Engineer: The surface this nanobody covers spans helices, strands and a loop of an HTH hxlR-type domain-containing protein from Pseudomonadota.

Target: MKRKSLEHFNCSWAQAAEAVGDKWSIMIIRDAFYGVKTFSAFVKSIGIAKNILTQRLEHLQKHEIIEKRPVGLGSSRFEYCLTEKGFALFPAIIALGQWGDKWIFGEGKEPLIVVDMESKQPLEQVSVKASDGRKLSLRDITFVAGEGASENTQKTADEISKFW

Starting nanobody: QVQLQESGGGLVQAGGSLRLSCAASGSTFGINYYGWYRQAPGKQRELVAVIYSRRTEYADSVKGRFTISRDNAKNTVYLQMDSLRPEDTAVYYCNAPGPGDDDDLYWGQGTQVTVSS

The predicted pose of the binder on its target:
Amino acid sequence: MKRKSLEHFNCSWAQAAEAVGDKWSIMIIRDAFYGVKTFSAFVKSIGIAKNILTQRLEHLQKHEIIEKRPVGLGSSRFEYCLTEKGFALFPAIIALGQWGDKWIFGEGKEPLIVVDMESKQPLEQVSVKASDGRKLSLRDITFVAGEGASENTQKTADEISKFW
Amino acid sequence: QVQLQESGGGLVQAGGSLRLSCAASGSTFGINYYGWYRQAPGKQRELVAVIYSRRTEYADSVKGRFTISRDNAKNTVYLQMDSLRPEDTAVYYCNAPGPGDDDDLYWGQGTQVTVSS
Repeated sequence: MKRKSLEHFNCSWAQAAEAVGDKWSIMIIRDAFYGVKTFSAFVKSIGIAKNILTQRLEHLQKHEIIEKRPVGLGSSRFEYCLTEKGFALFPAIIALGQWGDKWIFGEGKEPLIVVDMESKQPLEQVSVKASDGRKLSLRDITFVAGEGASENTQKTADEISKFW
Repeated sequence: QVQLQESGGGLVQAGGSLRLSCAASGSTFGINYYGWYRQAPGKQRELVAVIYSRRTEYADSVKGRFTISRDNAKNTVYLQMDSLRPEDTAVYYCNAPGPGDDDDLYWGQGTQVTVSS
């Protein structure tokens, strides 16, 4: 079954969703942050079917989120490692988990709490901030076309700014 | 399922150059590691060069003379061999890992390189 690709969209969110926007990709990336590195360990930790894991790892490798590295030069053993691009997803994965803690499980019912290694305190909620450090809400933002905008994107940005 | 096919081997005089190719076919999406190995008669197979992500690494015996590169659009990896020496005479193989944990490696059938003095 062919899935509709978002790779042609002039939209950062569409491109990100194409790369990492499915449940298995999100779970693989999260477990990679926890140090899961082998195929069998991913199967065990996520409970994902092997054929699906194969497809998702190929997808994440295609998008340069994860890569297979030899454990040593010339080794026949390999491990899956996050790339720099993959590590850059850390704040987004944390924010998604914090959202799940609050809205799906509820305060005091979190299954796993991410803490600061030194203080042992829960992380502060990920927030959206202005360049001057002010914490921003949805009411405080708008959209403008960037240099990468297609003509259609410029029209969309103009229309959105009129109503916002 | 990945198949690897080497080509570009042949006979060359010492000091000459050859460019080997390793064409990958089948389920090649996501393969981001390739290795080149060689095996001379009566010797064990040895690493020549690897390419993965944005890194390349070389065996000491070929540094400065061999260059590994890849063309993702063609699913092909190259080994440019310059300043060839008779001791470079070997069958050259490329490999890539499969998805699993075991010795899950894809190998090509090899291409012969012969360097005459």

Analyst: Structures and binding changes alike are computed, with nothing measured in a lab. Numbering is sequential along each chain, not by an antibody scheme.

Engineer: What does D to Q at position 101, in the binder's CDR3, do?

Analyst: Predicted affinity decreases sharply. D101 touches target F39 and S40, hydrogen bonding to their backbone and the S40 side chain. The variant has no reliable placement, but a neutral amide may be a poorer acceptor than the carboxylate.

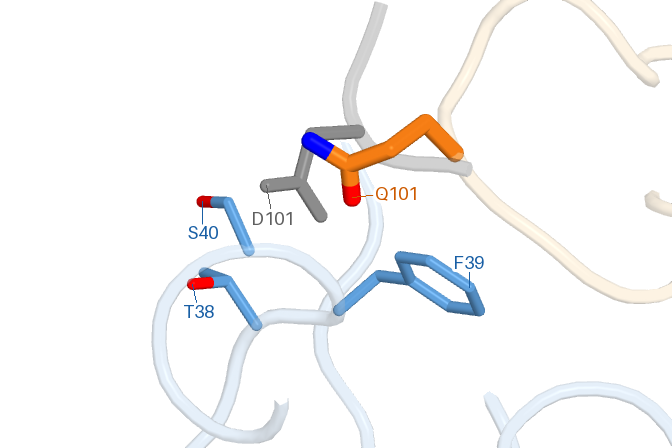
D to Q at position 101 near target T38, F39 and S40, with the old side chain gray, the new one orange and the target blue. Throughout, dashed lines are the polar contacts of just the one model drawn; the text follows the consensus of the predictions, so the two can differ.

Engineer: And N to F at position 32 in CDR1, with Y to F at position 52 in CDR2?

Analyst: Predicted binding is stronger, so this becomes the parent sequence. N32 touches target E67 and hydrogen bonds to the K68 backbone; F32 instead lies against helix residues E58, Q61 and K62, plausibly covering their aliphatic portions. Position 52 shifts from target R69 and P70 to E67 and R69. Binder R55 gains a salt bridge to target E67 as binder S53 loses its hydrogen bond there. Neither replacement can be credited alone.

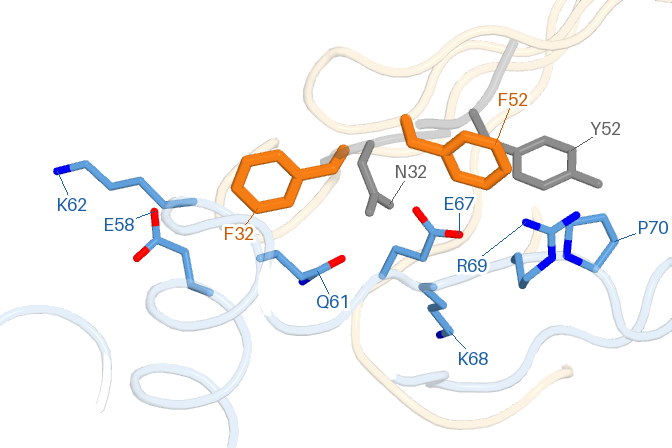
N to F at position 32 and Y to F at position 52, with target E58, Q61, K62 and E67 through P70.

Engineer: How about P to A at position 99 in CDR3?

Analyst: It brings a large increase in predicted affinity and is carried forward. P99 makes backbone hydrogen bonds to target K68 and Y80, which A99 only grazes. Binder D101 trades its bonds to the target's F39 and S40 backbone for a salt bridge with K50. A small residue without proline's constraint may let the loop settle differently.

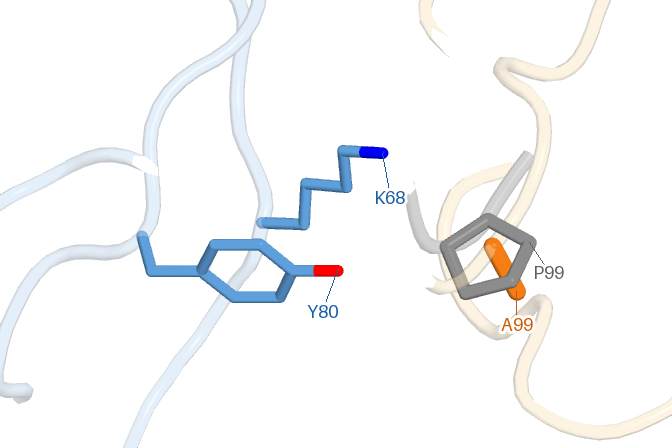
P to A at position 99, with target K68 and Y80.

Engineer: What about D to Q at position 101 in this parent sequence?

Analyst: Predicted binding is much weaker. Q101 still touches target F39 but cannot form the salt bridge to K50. Both backgrounds thus appear to favor the acid, although its partners differ.

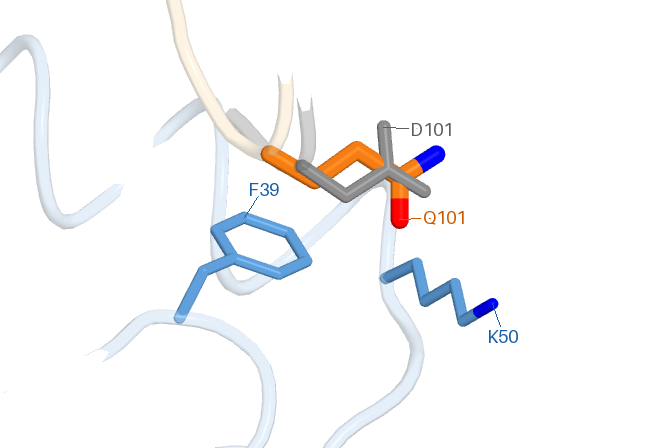
D to Q at position 101, with target F39 and K50.

Engineer: And S to H at position 53 in CDR2?

Analyst: Predicted affinity decreases steeply. S53 rests against target E64, while the variant cannot be placed with confidence. An imidazole ring may be too bulky here.

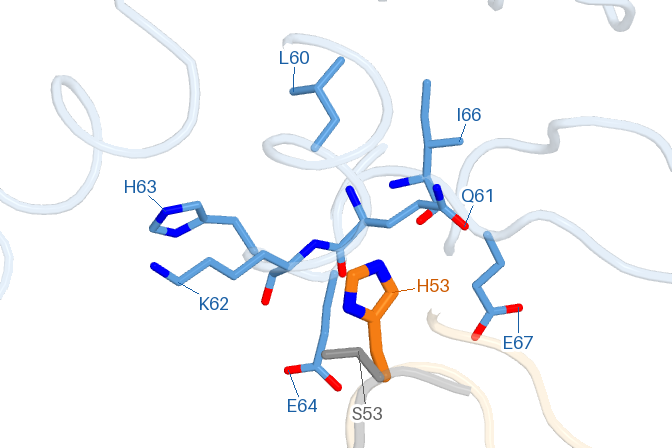
S to H at position 53, overlaid on the parent sequence's pose, with target Q61, K62, E64 and neighbors.

Engineer: What happens with P to F at position 97 in CDR3?

Analyst: The result is far weaker predicted binding. P97 nestles against target K68 and F78, and no dependable arrangement emerges with phenylalanine. Proline's compact ring and fixed backbone may both matter.

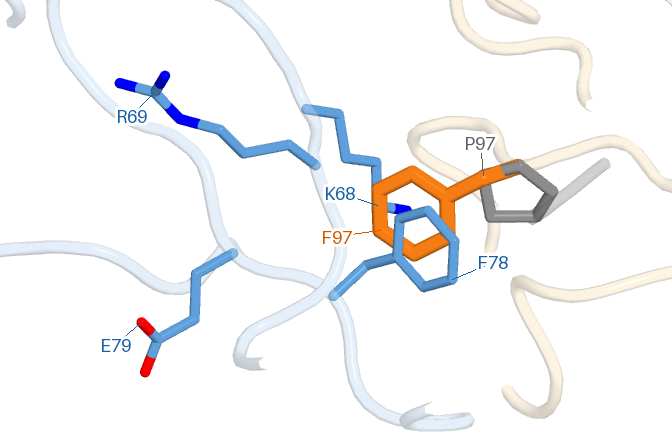
P to F at position 97, overlaid on the parent sequence's pose, with target K68, R69, F78 and E79.

Engineer: How does R to K at position 55 in CDR2 fare?

Analyst: Predicted affinity decreases. Both side chains form a salt bridge with target E67 and sit near the like charge of R69, so the contacts don't explain the difference.

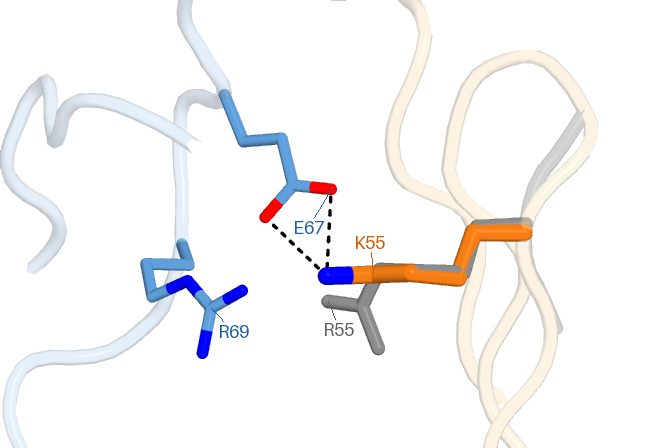
R to K at position 55, with target E67 and R69.

Engineer: And F to W at position 29 in CDR1, with F to M at position 52?

Analyst: Together they make predicted binding much weaker. W29 covers target T54, Q55 and E58, as F29 does. M52 keeps target R69 but loses E67. Binder R54 gains a salt bridge to target E64, while binder D101 loses its own to K50. The blame cannot be divided between the replacements.

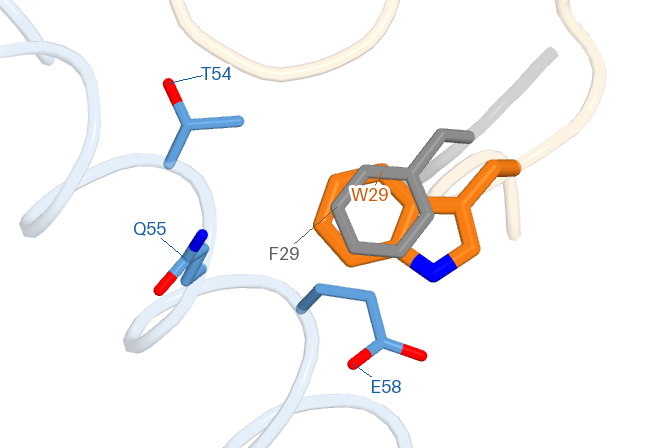
F to W at position 29, with target T54, Q55 and E58.

Engineer: What does S to T at position 53 do?

Analyst: Predicted affinity increases, making this the parent sequence. T53 keeps serine's contact with target E64, reaches K62 and hydrogen bonds to the Q61 backbone. Binder R54 also pairs with target E64. The added methyl may fill space and orient the hydroxyl without histidine's bulk.

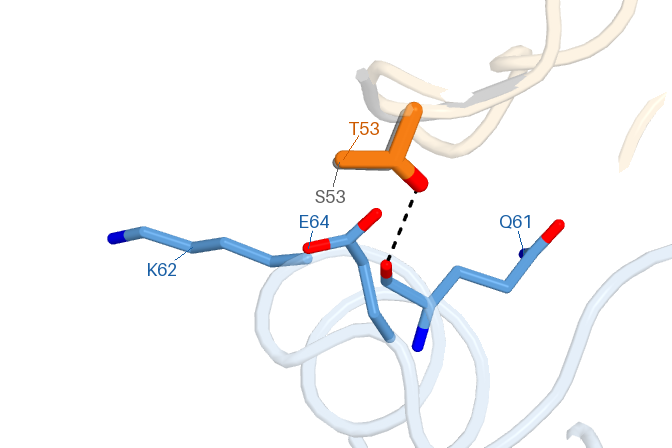
S to T at position 53, with target Q61, K62 and E64.

Engineer: How about R to I at position 55, with G to K at position 100 in CDR3?

Analyst: Predicted binding is far weaker, and the complex is too uncertain to read. Isoleucine cannot supply R55's salt bridge to target E67. Lysine adds bulk and charge where G100 skims target F39, T54, K68 and Y80. Either could be responsible.

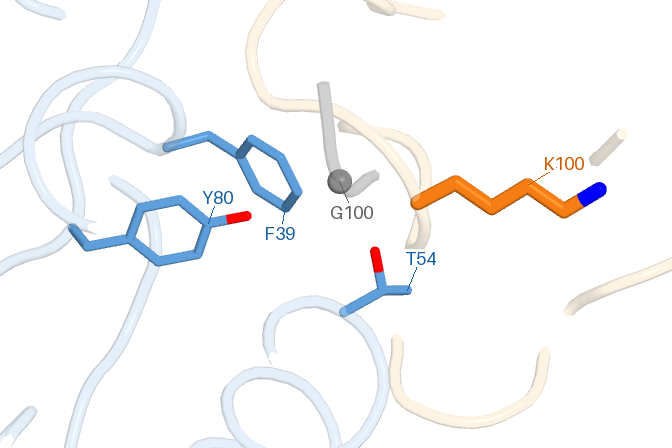
G to K at position 100, with target F39, T54 and Y80.

Engineer: And G to E at position 98 in CDR3?

Analyst: There is a large decrease in predicted affinity. The backbone hydrogen bond to target K68 survives and new bonds appear elsewhere, but the binder loses F29's contact with target T54, G30's hydrogen bond to Q61 and D101's salt bridge to K50. A side chain here may reshape the loop and shift the binder.

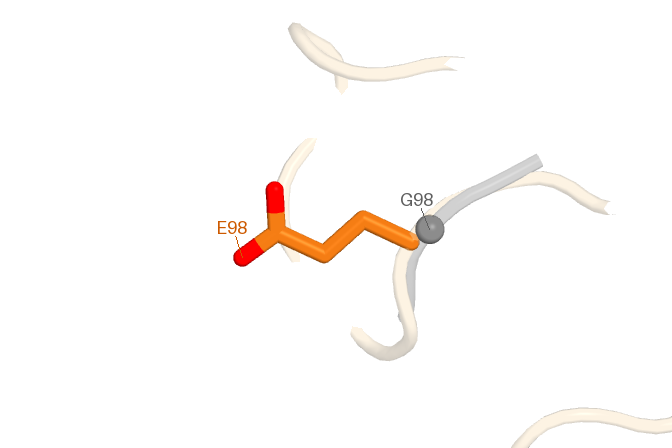
G to E at position 98, with no target residue close enough to be drawn.

Engineer: What about P to D at position 97?

Analyst: Predicted binding is again much weaker, with no trustworthy placement. P97's contacts with target K68 and F78 seem to suit neither a large aromatic nor a small acid, despite the nearby lysine.

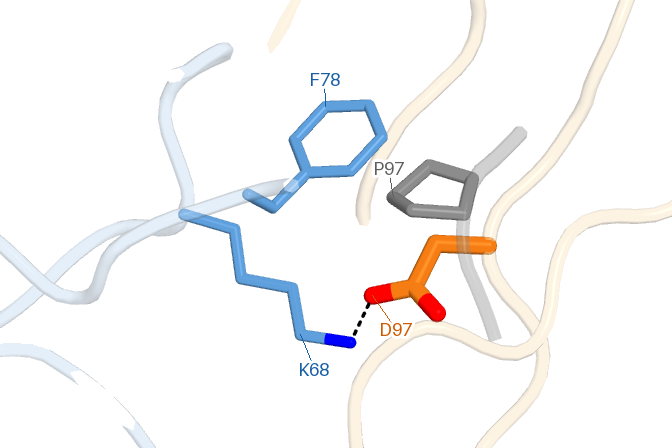
P to D at position 97, with target K68 and F78.

Engineer: And R to N at position 55?

Analyst: This gives weaker predicted binding. The salt bridge to target E67 goes, and N55 only brushes E64 and E67, though binder E57 now pairs with target R69. Since lysine also falls short, arginine's reach and guanidinium group may matter beyond charge alone.

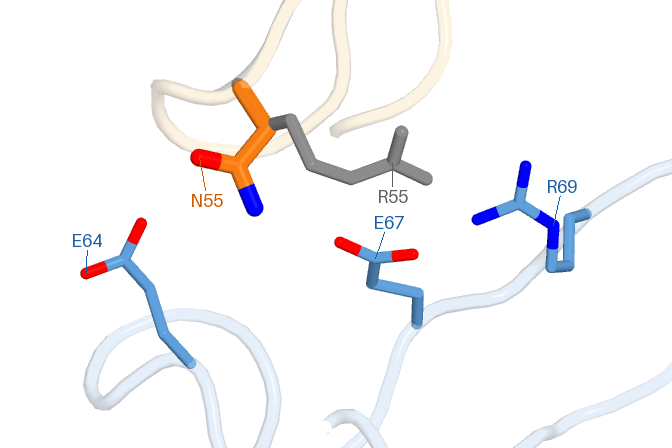
R to N at position 55, with target E64, E67 and R69.

Engineer: What does A to L at position 99 do?

Analyst: Predicted affinity decreases greatly. A99's light contact with target K68 and Y80 gives way to an equally faint one with E58. Binder F29 loses target T54, and binder G30 loses its bond to Q61. Leucine's bulk may displace CDR1 without adding useful packing.

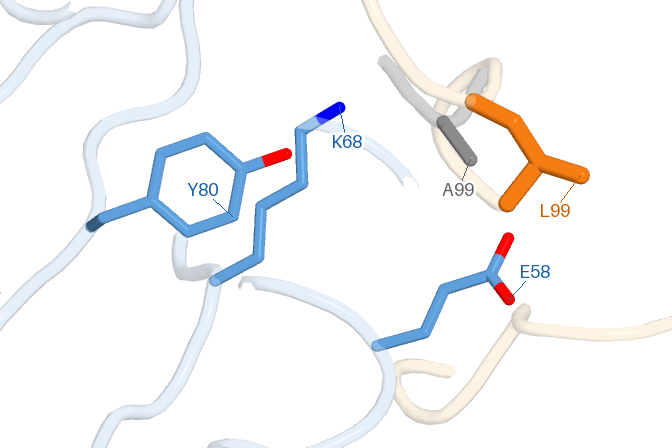
A to L at position 99, with target E58, K68 and Y80.

Engineer: How about F to W at position 32, with G to A at position 100?

Analyst: The pair shows far weaker predicted binding. W32 keeps target Q61 and K62 but loses E58. A100 sits closer than glycine to target F39 and T54 and makes a backbone hydrogen bond to Y80. However, binder G30 and D101 lose their links to target Q61 and K50. Which replacement does the damage is unresolved.

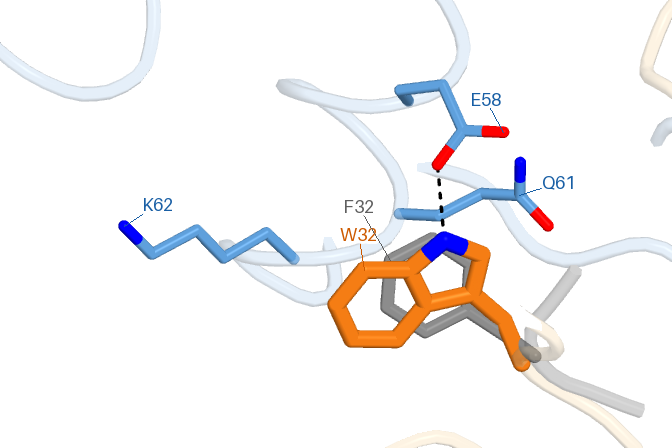
F to W at position 32, with target E58, Q61 and K62.

Engineer: And D to W at position 101?

Analyst: Predicted affinity decreases substantially. W101 retains contact with target F39 but gives up the K50 salt bridge, and CDR1 loses contacts with target T54 and Q61. Aromatic bulk apparently cannot substitute for the acid.

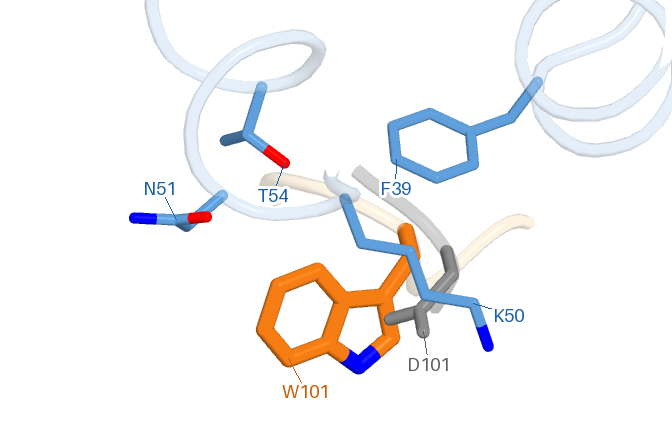
D to W at position 101, with target F39, K50, N51 and T54.

Engineer: Which design comes out best overall?

Analyst: The one carrying F32, F52, T53 and A99. Its modelled interface is confident, and its predicted binding is much stronger than the starting nanobody's.

Final sequence: QVQLQESGGGLVQAGGSLRLSCAASGSTFGIFYYGWYRQAPGKQRELVAVIFTRRTEYADSVKGRFTISRDNAKNTVYLQMDSLRPEDTAVYYCNAPGAGDDDDLYWGQGTQVTVSS

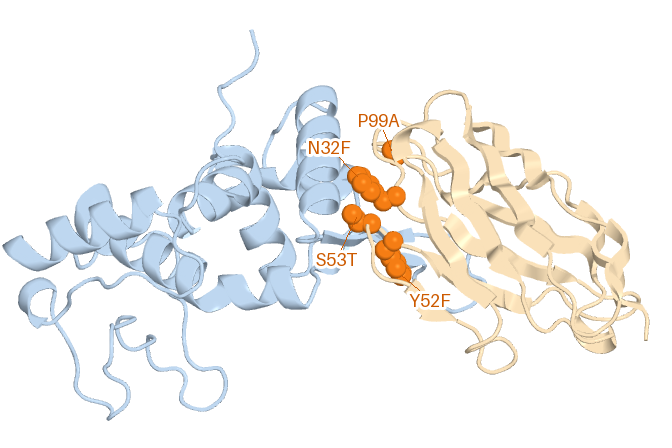
The final complex, target pale blue and binder pale orange, with side chains that differ from the start as orange spheres.

Engineer: What does this target want from a binder?

Analyst: The predictions favor aromatic cover, with binder F29 and F32 over the target helix from T54 to K62, F52 against target E67 and R69, and Y33 against target P70 and F78. Positions 29, 32 and 52 change only in paired variants, so their individual preferences remain uncertain.

In CDR2, they favor a small hydroxyl-bearing side chain, T53, beside target Q61, and arginine at 55 facing target E67. In CDR3, they favor P97 against target K68 and F78, glycine at 98, a small alanine at 99, and D101 paired with target K50.

They argue against bulk at binder positions 53, 97 and 99, acids at 97 and 98, and giving up R55 or D101. New contacts alone are a poor guide: several variants gain bonds while losing the G30 link to target Q61 or the D101 link to K50, and their predicted binding is much weaker.